# A nanobody on the helical face of an anti-sigma factor antagonist

An arginine stood out on the helical face of this anti-sigma factor antagonist from Succinatimonas. It offered a nanobody both a positive charge to pair with and a long stem to lean against.

Target sequence: MKITPENFEKYTILTVEGRVDATTAETFYTQTAEFLEKDNKPLLLDFSNLEYISSAGLRSVLKIAKNCQTKHLFFACFALQKPVADVFKFSGFNTIIKIFADKDSAIASLTC

Starting nanobody: EVQLVESGGGLVQAGGSLRLSCVASGIDEGIDAFAWYRQPPGNERDWVATIFFDTITSADSVKGRFTVSRDNAKNTLYLQMNSLEPEDTATYYCWDIFNDIWGQGTLVTVSS

Computed backbone of the complex, before any changes:
């Protein structure tokens, strides 16, 4: 699992690659939370290279969403691959987490 | 330590109603991020509904029939089930999402 940050003036994009499973979910949360604390800006997760997410990974995403909500910061994910999108759908988390088809759609939503 | 106890299950005829309770002990922040799941006999646990701060969402199969509510004074999550169908027969579990704690479940049987 690899996280690559892109820090823009009005938001941060984190590209998440590989797998967020029981062995990587805590690292995913900790690294993401550190970027959020440092930058204190709207946060977008690029899941285009995320191949797998477990229940532990989903809970980490919800913890990140809570942190953003507490700080009144926009949070969303985008570009989910089909297997990952299905995990969100079957758990109902797609009704809680803002999910966009692509980067441009996610960035456009920041102006709302 | 967080503990969850479900109650209110039982036998009910189709078209009937039940109200399930989930009493949480050991929680510090109240009923913030909790979900209801159900496990039909011989099947996997299925998502029913989630309360996430001020947002309540539910599965399409129960939408309009099941209502989630909470009473933070009693640390209790509720599931009001109306217009019950035989397909709603399952053991119902509550889940404290951030603590990753499940209750023991309460059995609901809906007769035709």
């Amino acid at each position: 699992m690899k996280i690559t940050p892109e820090n823009f003036e009005k938001y941060t994009i984190l590209t998440v690659e590989g797998r967020v499973d029981a062995t990587t979910a805590e690292t995913f949360y900790t690294q993401t939370a550190e970027f959020l604390e440092k930058d204190n800006k709207p946060l977008l997760l690029d899941f285009s290279n995320l191949e797998y997410i477990s229940s532990a990974g989903l809970r980490s995403v919800l913890k990140i969403a809570k942190n953003c909500q507490t700080k009144h910061l926009f949070f969303a994910c985008f570009a989910l691959q089909k297997p990952v999108a299905d995990v969100f759908k079957f758990s109902g988390f797609n009704t809680i987490i803002k999910i966009f088809a692509d980067k441009d759609s996610a960035i456009a939503s920041l102006t709302c | 330590e967080v503990q969850l106890v479900e109650s209110g299950g039982g036998l009910v005829q189709a078209g009937g109603s039940l109200r399930l309770s989930c009493v949480a002990s050991g929680i510090d922040e109240g009923i913030d991020a909790f979900a209801w799941y159900r496990q039909p006999p011989g099947n996997e646990r299925d998502w029913v509904a989630t309360i996430f701060f001020d947002t309540i969402t539910s599965a399409d199969s129960v939408k309009g029939r099941f209502t989630v509510s909470r009473d933070n004074a009693k640390n209790t999550l509720y599931l009001q089930m109306n217009s019950l169908e035989p397909e709603d027969t399952a053991t119902y579990y509550c889940w404290d999402i951030f603590n990753d704690i499940w209750g023991q479940g309460t059995l609901v049987t809906v007769s035709s």

Residues are numbered sequentially along each chain, without an antibody numbering scheme. Every structure and binding outcome here was computed, and none was measured.

That arginine, the target's Arg59, lay near Leu62, Lys63 and Lys66, and the binder's CDR3 loop covered all four. CDR2 reached the target's Leu62, Lys66, Thr95 and Ile96, while Trp47 in the framework rested on the target's Ser91 and Gly92. A script chose the substitutions, making each in the parent sequence, the best design up to that point.

## Along CDR2

For binding to the target, changing the nanobody's isoleucine 56 to leucine was predicted to be beneficial. Neither side chain kept up a contact with the target, so the contacts did not explain the gain. Leu56 entered the parent sequence.

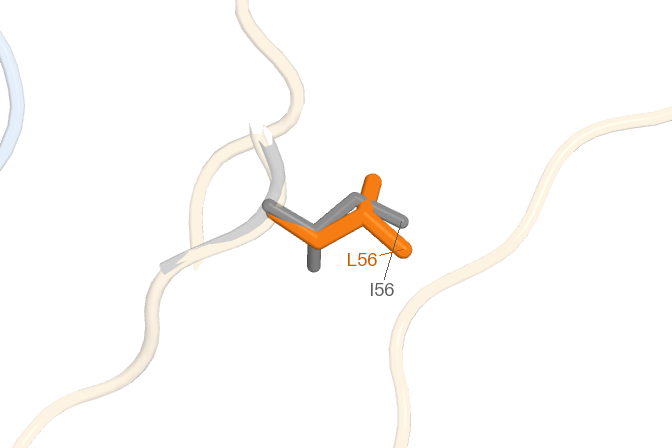
Isoleucine 56 to leucine, with the old side chain gray, the new one orange and no target residue (blue in other close-ups) near enough to draw. Only one of the repeated predictions is pictured each time, with dashes for its possible hydrogen bonds; some don't hold up in repeat predictions, and the text doesn't count them.

Next came phenylalanine 52 to methionine, and the computed verdict was strongly detrimental. The binder's ring had lain against the target's Leu62 and Ile96, whereas the mutant had no reliable placement. Methionine is hydrophobic too, but its flexible chain may have been a poor substitute for a flat ring.

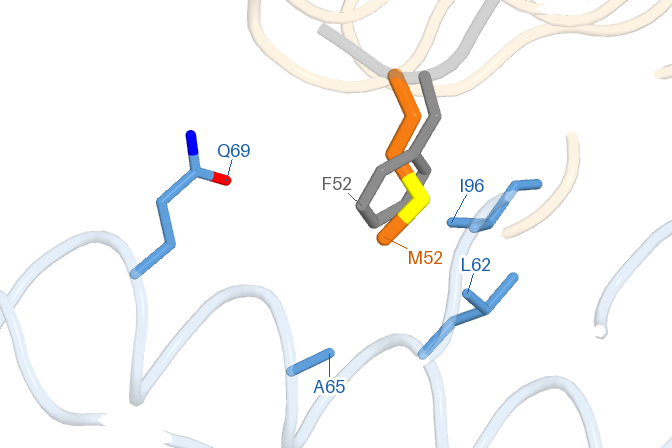
Phenylalanine 52 to methionine, with the target's Leu62, Ala65, Gln69 and Ile96.

Threonine 57 to isoleucine amounted to a large predicted setback. The binder's threonine had touched and hydrogen-bonded to the target's Thr95, and the mutant could not be docked with confidence. Isoleucine removed the hydroxyl and added bulk, and this mutant alone could not separate those effects.

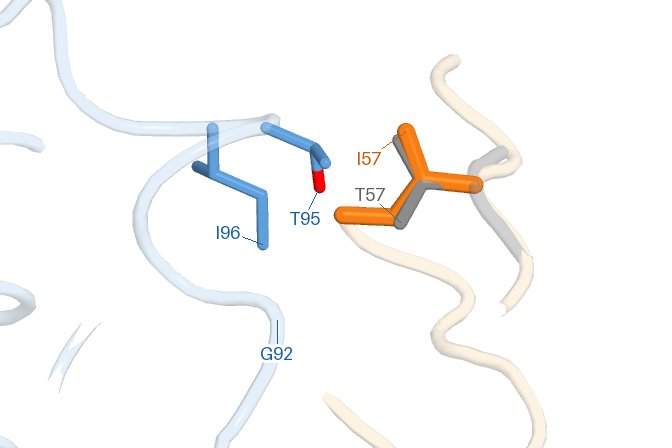
Threonine 57 to isoleucine, overlaid on the parent's pose, with the target's Gly92, Thr95 and Ile96.

## The arginine and the hydrophobic patch

Changing aspartate 100 to tryptophan, in CDR3, was predicted to be very harmful to binding. The aspartate had nestled against the target's Arg59 and formed a salt bridge with it. A large, neutral indole cannot supply that charge pair, and no dependable complex emerged.

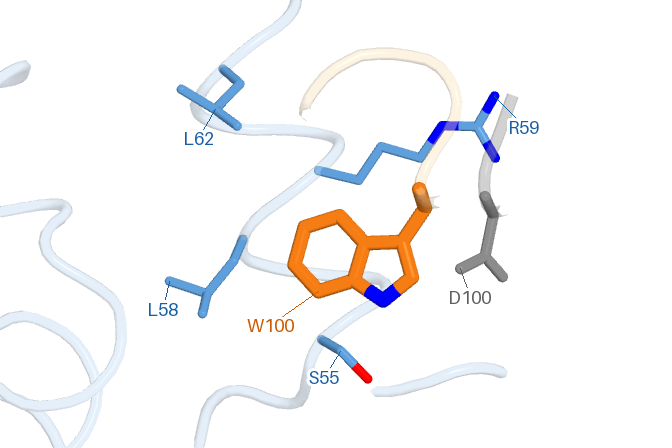
Aspartate 100 to tryptophan, with the target's Ser55, Leu58, Arg59 and Leu62.

The phenylalanine 52 to isoleucine mutant was judged detrimental in the model, and its position on the target was uncertain. A short, branched side chain probably could not span the target's Leu62 and Ile96 as the ring had.

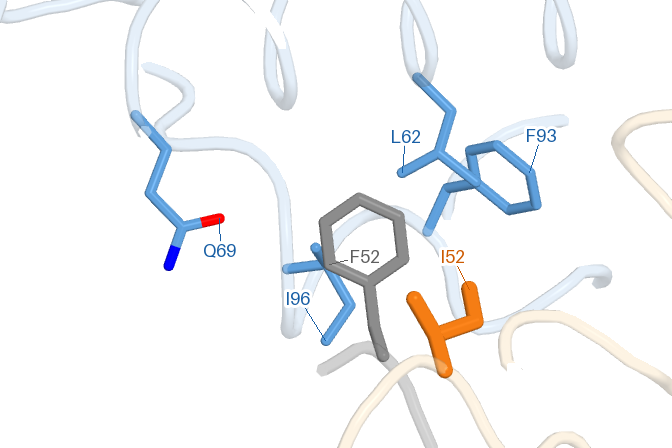
Phenylalanine 52 to isoleucine, with the target's Leu62, Gln69, Phe93 and Ile96.

Phenylalanine 52 to aspartate brought a major computed setback. It put a charge where the binder had met two hydrophobic target side chains, which is usually costly, and the model found no convincing fit.

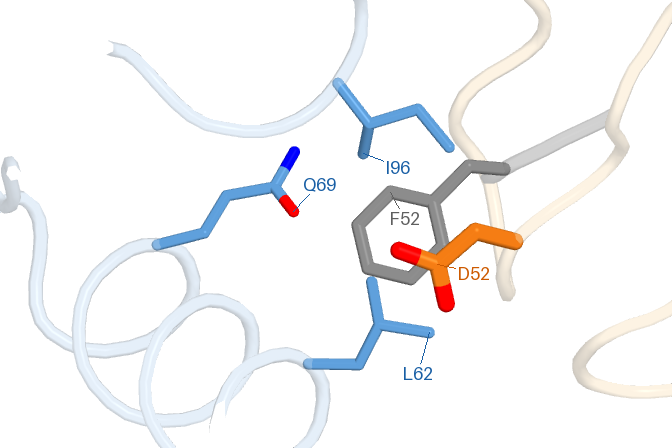
Phenylalanine 52 to aspartate, with the target's Leu62, Gln69 and Ile96.

For predicted binding, phenylalanine 52 to leucine was also highly detrimental. Leucine kept the oily character suited to the target's Leu62 and Ile96, yet the pose was unreliable. Hydrophobicity alone was apparently not enough.

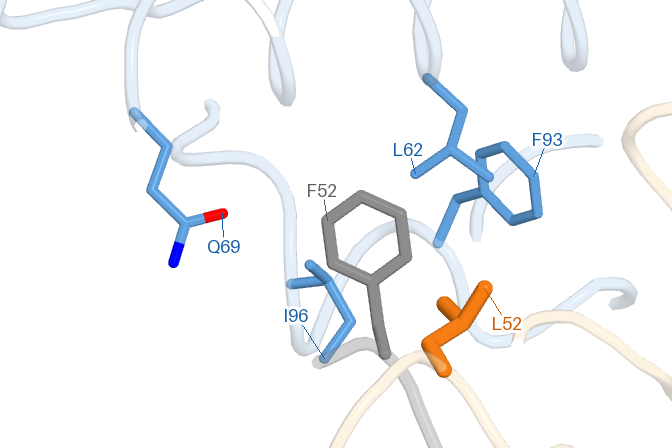
Phenylalanine 52 to leucine, with the target's Leu62, Gln69, Phe93 and Ile96.

The computed verdict on aspartate 100 to asparagine was unfavorable. Asparagine has nearly the same shape but no charge, and the mutant lacked a trustworthy pose. This suggested that the salt bridge to the target's Arg59 mattered.

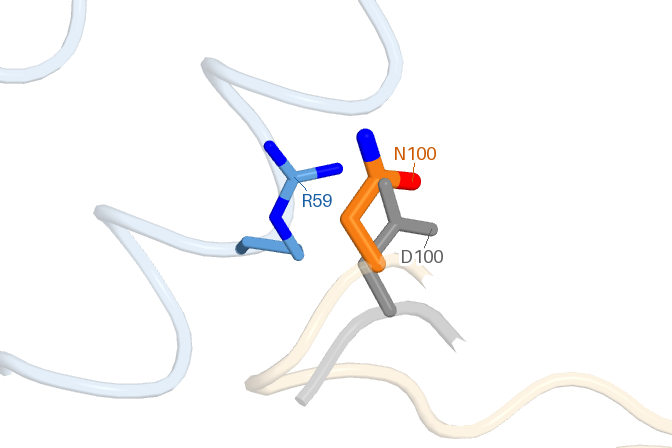
Aspartate 100 to asparagine, with the target's Arg59.

Aspartate 100 to glutamate came out as a severe predicted setback. The charge survived, one carbon farther from the backbone, but the docking became uncertain. Pairing with the target's Arg59 seemed to depend on reach as well as charge.

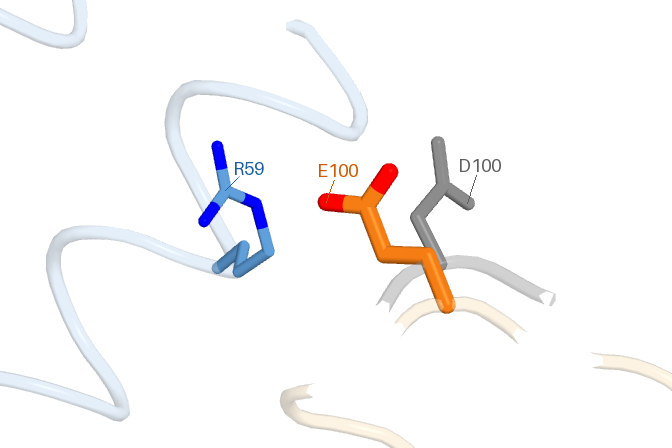
Aspartate 100 to glutamate, with the target's Arg59.

Changing phenylalanine 52 to serine was expected to weaken binding. Small, polar serine offered little to cover the target's Leu62 and Ile96, and no clear binding mode appeared. The contacts did not explain why serine and isoleucine cost less than the other replacements.

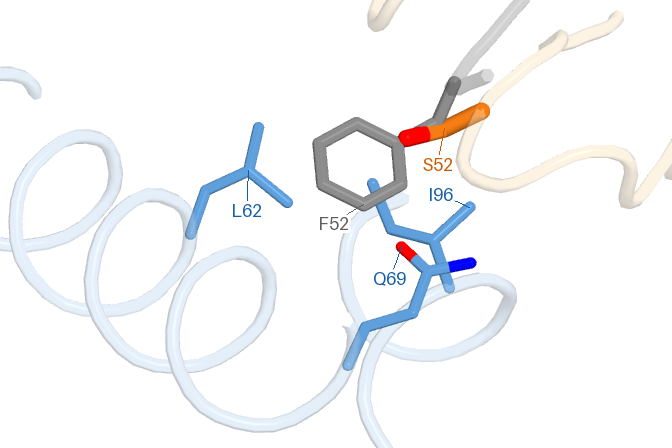
Phenylalanine 52 to serine, with the target's Leu62, Gln69 and Ile96.

## The middle of CDR3

The phenylalanine 98 to tyrosine mutant received a strongly negative verdict in the model. The binder's ring had sat among the target's Leu62, Lys63 and Lys66, and the mutant could not be placed reliably. The added hydroxyl may have lacked room or a hydrogen-bonding partner.

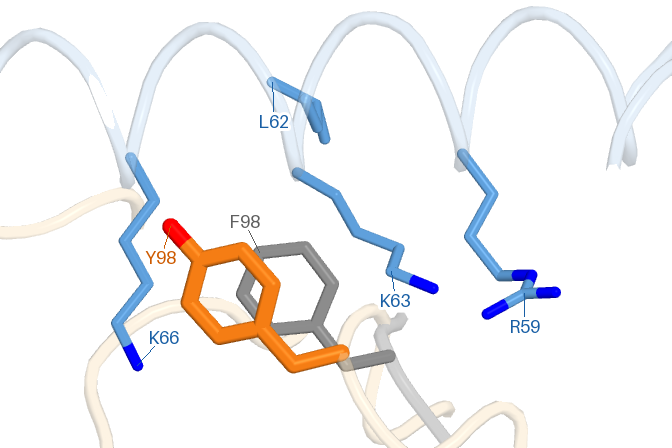
Phenylalanine 98 to tyrosine, with the target's Arg59, Leu62, Lys63 and Lys66.

Isoleucine 97 to leucine was a large setback in the predictions. The binder's isoleucine had fitted against the target's Arg59 and Leu62, while its isomer left the complex poorly defined. With size unchanged, shape was the likely cause.

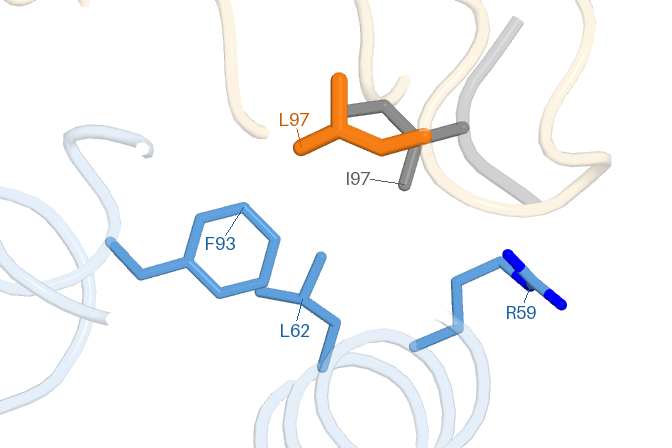
Isoleucine 97 to leucine, with the target's Arg59, Leu62 and Phe93.

## The Thr95 edge and the core

For binding to the target, threonine 57 to glycine was predicted to be beneficial. The hydrogen bond disappeared, and the glycine only grazed the target's Thr95. Elsewhere, the binder's Asp32 gained a salt bridge to the target's Lys66 and its Phe52 gained contacts with Ala65 and Lys66, while its Trp95 lost touch with the target's Phe93.

Removing the side chain may have let the nanobody settle differently, which would also suggest that isoleucine's problem had been bulk. Gly57 joined Leu56 in the parent sequence.

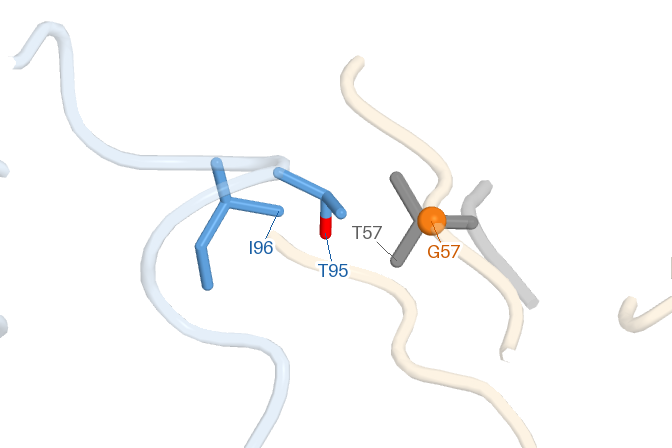
Threonine 57 to glycine, with the target's Thr95 and Ile96.

On this parent, isoleucine 97 to phenylalanine drew a sharply detrimental computed verdict. The mutant had no credible pose. As with leucine, the space by the target's Arg59 and Leu62 appeared to prefer isoleucine's shape.

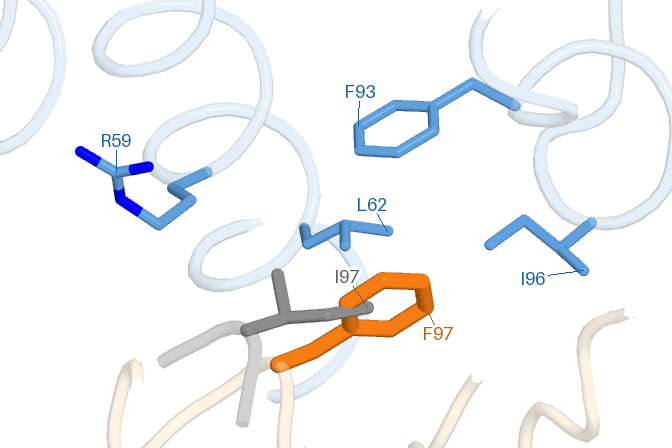
Isoleucine 97 to phenylalanine, with the target's Arg59, Leu62, Phe93 and Ile96.

Aspartate 100 to glutamate, repeated in the Gly57 background, was again a major predicted setback. The salt bridge to the target's Arg59 gave way to an unresolved pose, so the longer acid seemed unsuited to either parent.

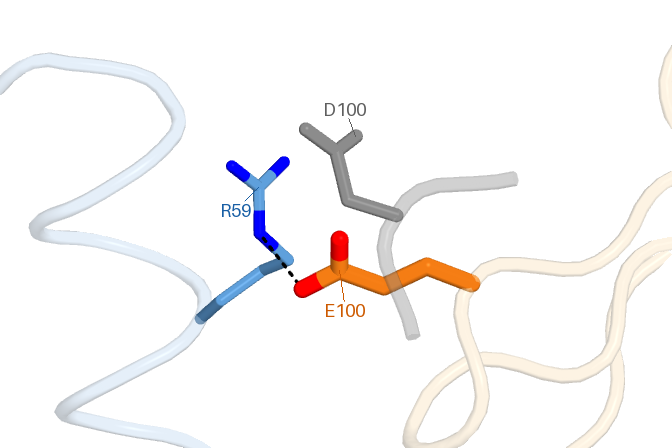
Aspartate 100 to glutamate in the Gly57 background, with the target's Arg59.

Phenylalanine 52 to methionine, also retested, was expected to damage binding badly. The binder's ring now touched the target's Leu62, Ala65, Lys66 and Ile96. Methionine once more gave no dependable complex, consistent with a need for a broad aromatic surface.

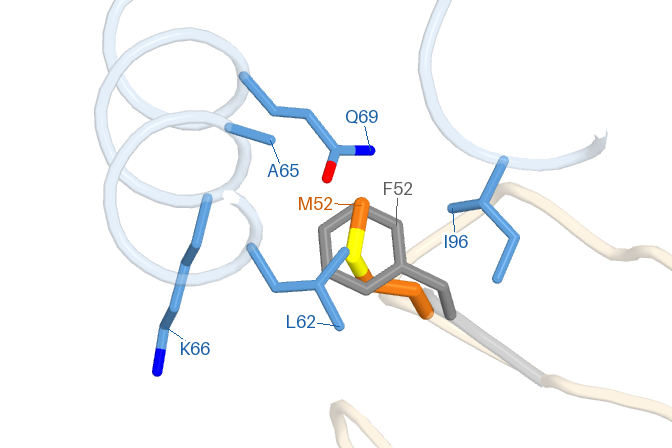
Phenylalanine 52 to methionine in the Gly57 background, with the target's Leu62, Ala65, Lys66, Gln69 and Ile96.

## The flanks of CDR2

The model judged the phenylalanine 53 to leucine mutant strongly beneficial. Both binder side chains lay against the target's Lys66 and Gln69, so the unchanged partners did not account for the gain. A smaller aliphatic group may simply have fitted those long, flexible residues better. Leu53 was carried into the parent sequence.

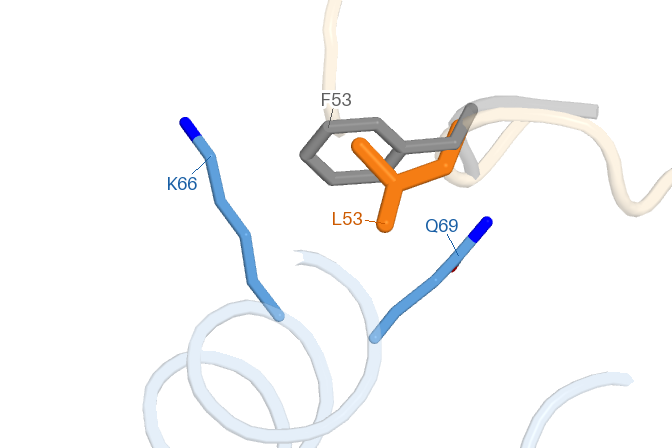
Phenylalanine 53 to leucine, with the target's Lys66 and Gln69.

Glycine 57 to aspartate added up to a large predicted setback. Where glycine had only brushed the target's Thr95 and Ile96, aspartate pressed against Thr95 and restored a hydrogen bond. However, the binder's Trp47 lost its own contact with that threonine. Since glycine also outperformed threonine and isoleucine, leaving space here was probably worth more than a hydrogen bond.

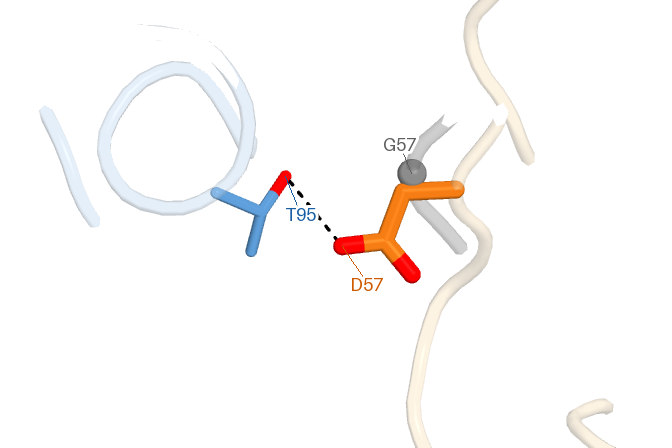
Glycine 57 to aspartate, with the target's Thr95.

## The whole interface

The best design combined isoleucine 56 to leucine, threonine 57 to glycine and phenylalanine 53 to leucine. Its interface was modelled with confidence, and it was predicted to bind far better than the starting nanobody.

Final nanobody: EVQLVESGGGLVQAGGSLRLSCVASGIDEGIDAFAWYRQPPGNERDWVATIFLDTLGSADSVKGRFTVSRDNAKNTLYLQMNSLEPEDTATYYCWDIFNDIWGQGTLVTVSS

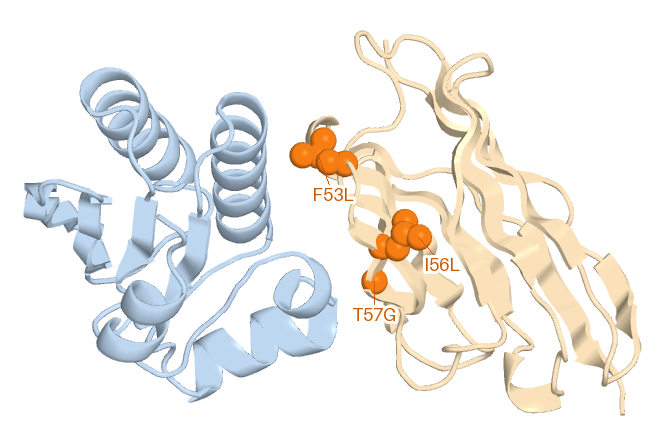
The final complex, with the target pale blue, the binder pale orange and side chains that differ from the start as orange spheres.

The predictions favored a binder with a precisely shaped hydrophobic core. That meant Phe52 across the target's Leu62, Ala65, Lys66 and Ile96, Ile97 against its Arg59, Leu62 and Phe93, and Phe98 among its Leu62, Lys63 and Lys66. They also favored a short acid, Asp100, opposite the target's Arg59. The binder's Asp32, Trp47, Thr50, Thr55 and Trp95 made further contacts but were never varied.

At the margins, the predictions preferred leucine at binder position 53, glycine at 57 and, for unclear reasons, leucine at 56. They argued against losing the ring at 52, reshaping 97, adding a hydroxyl at 98, lengthening or neutralizing the acid at 100, and crowding the target's Thr95 from position 57, even to gain a hydrogen bond.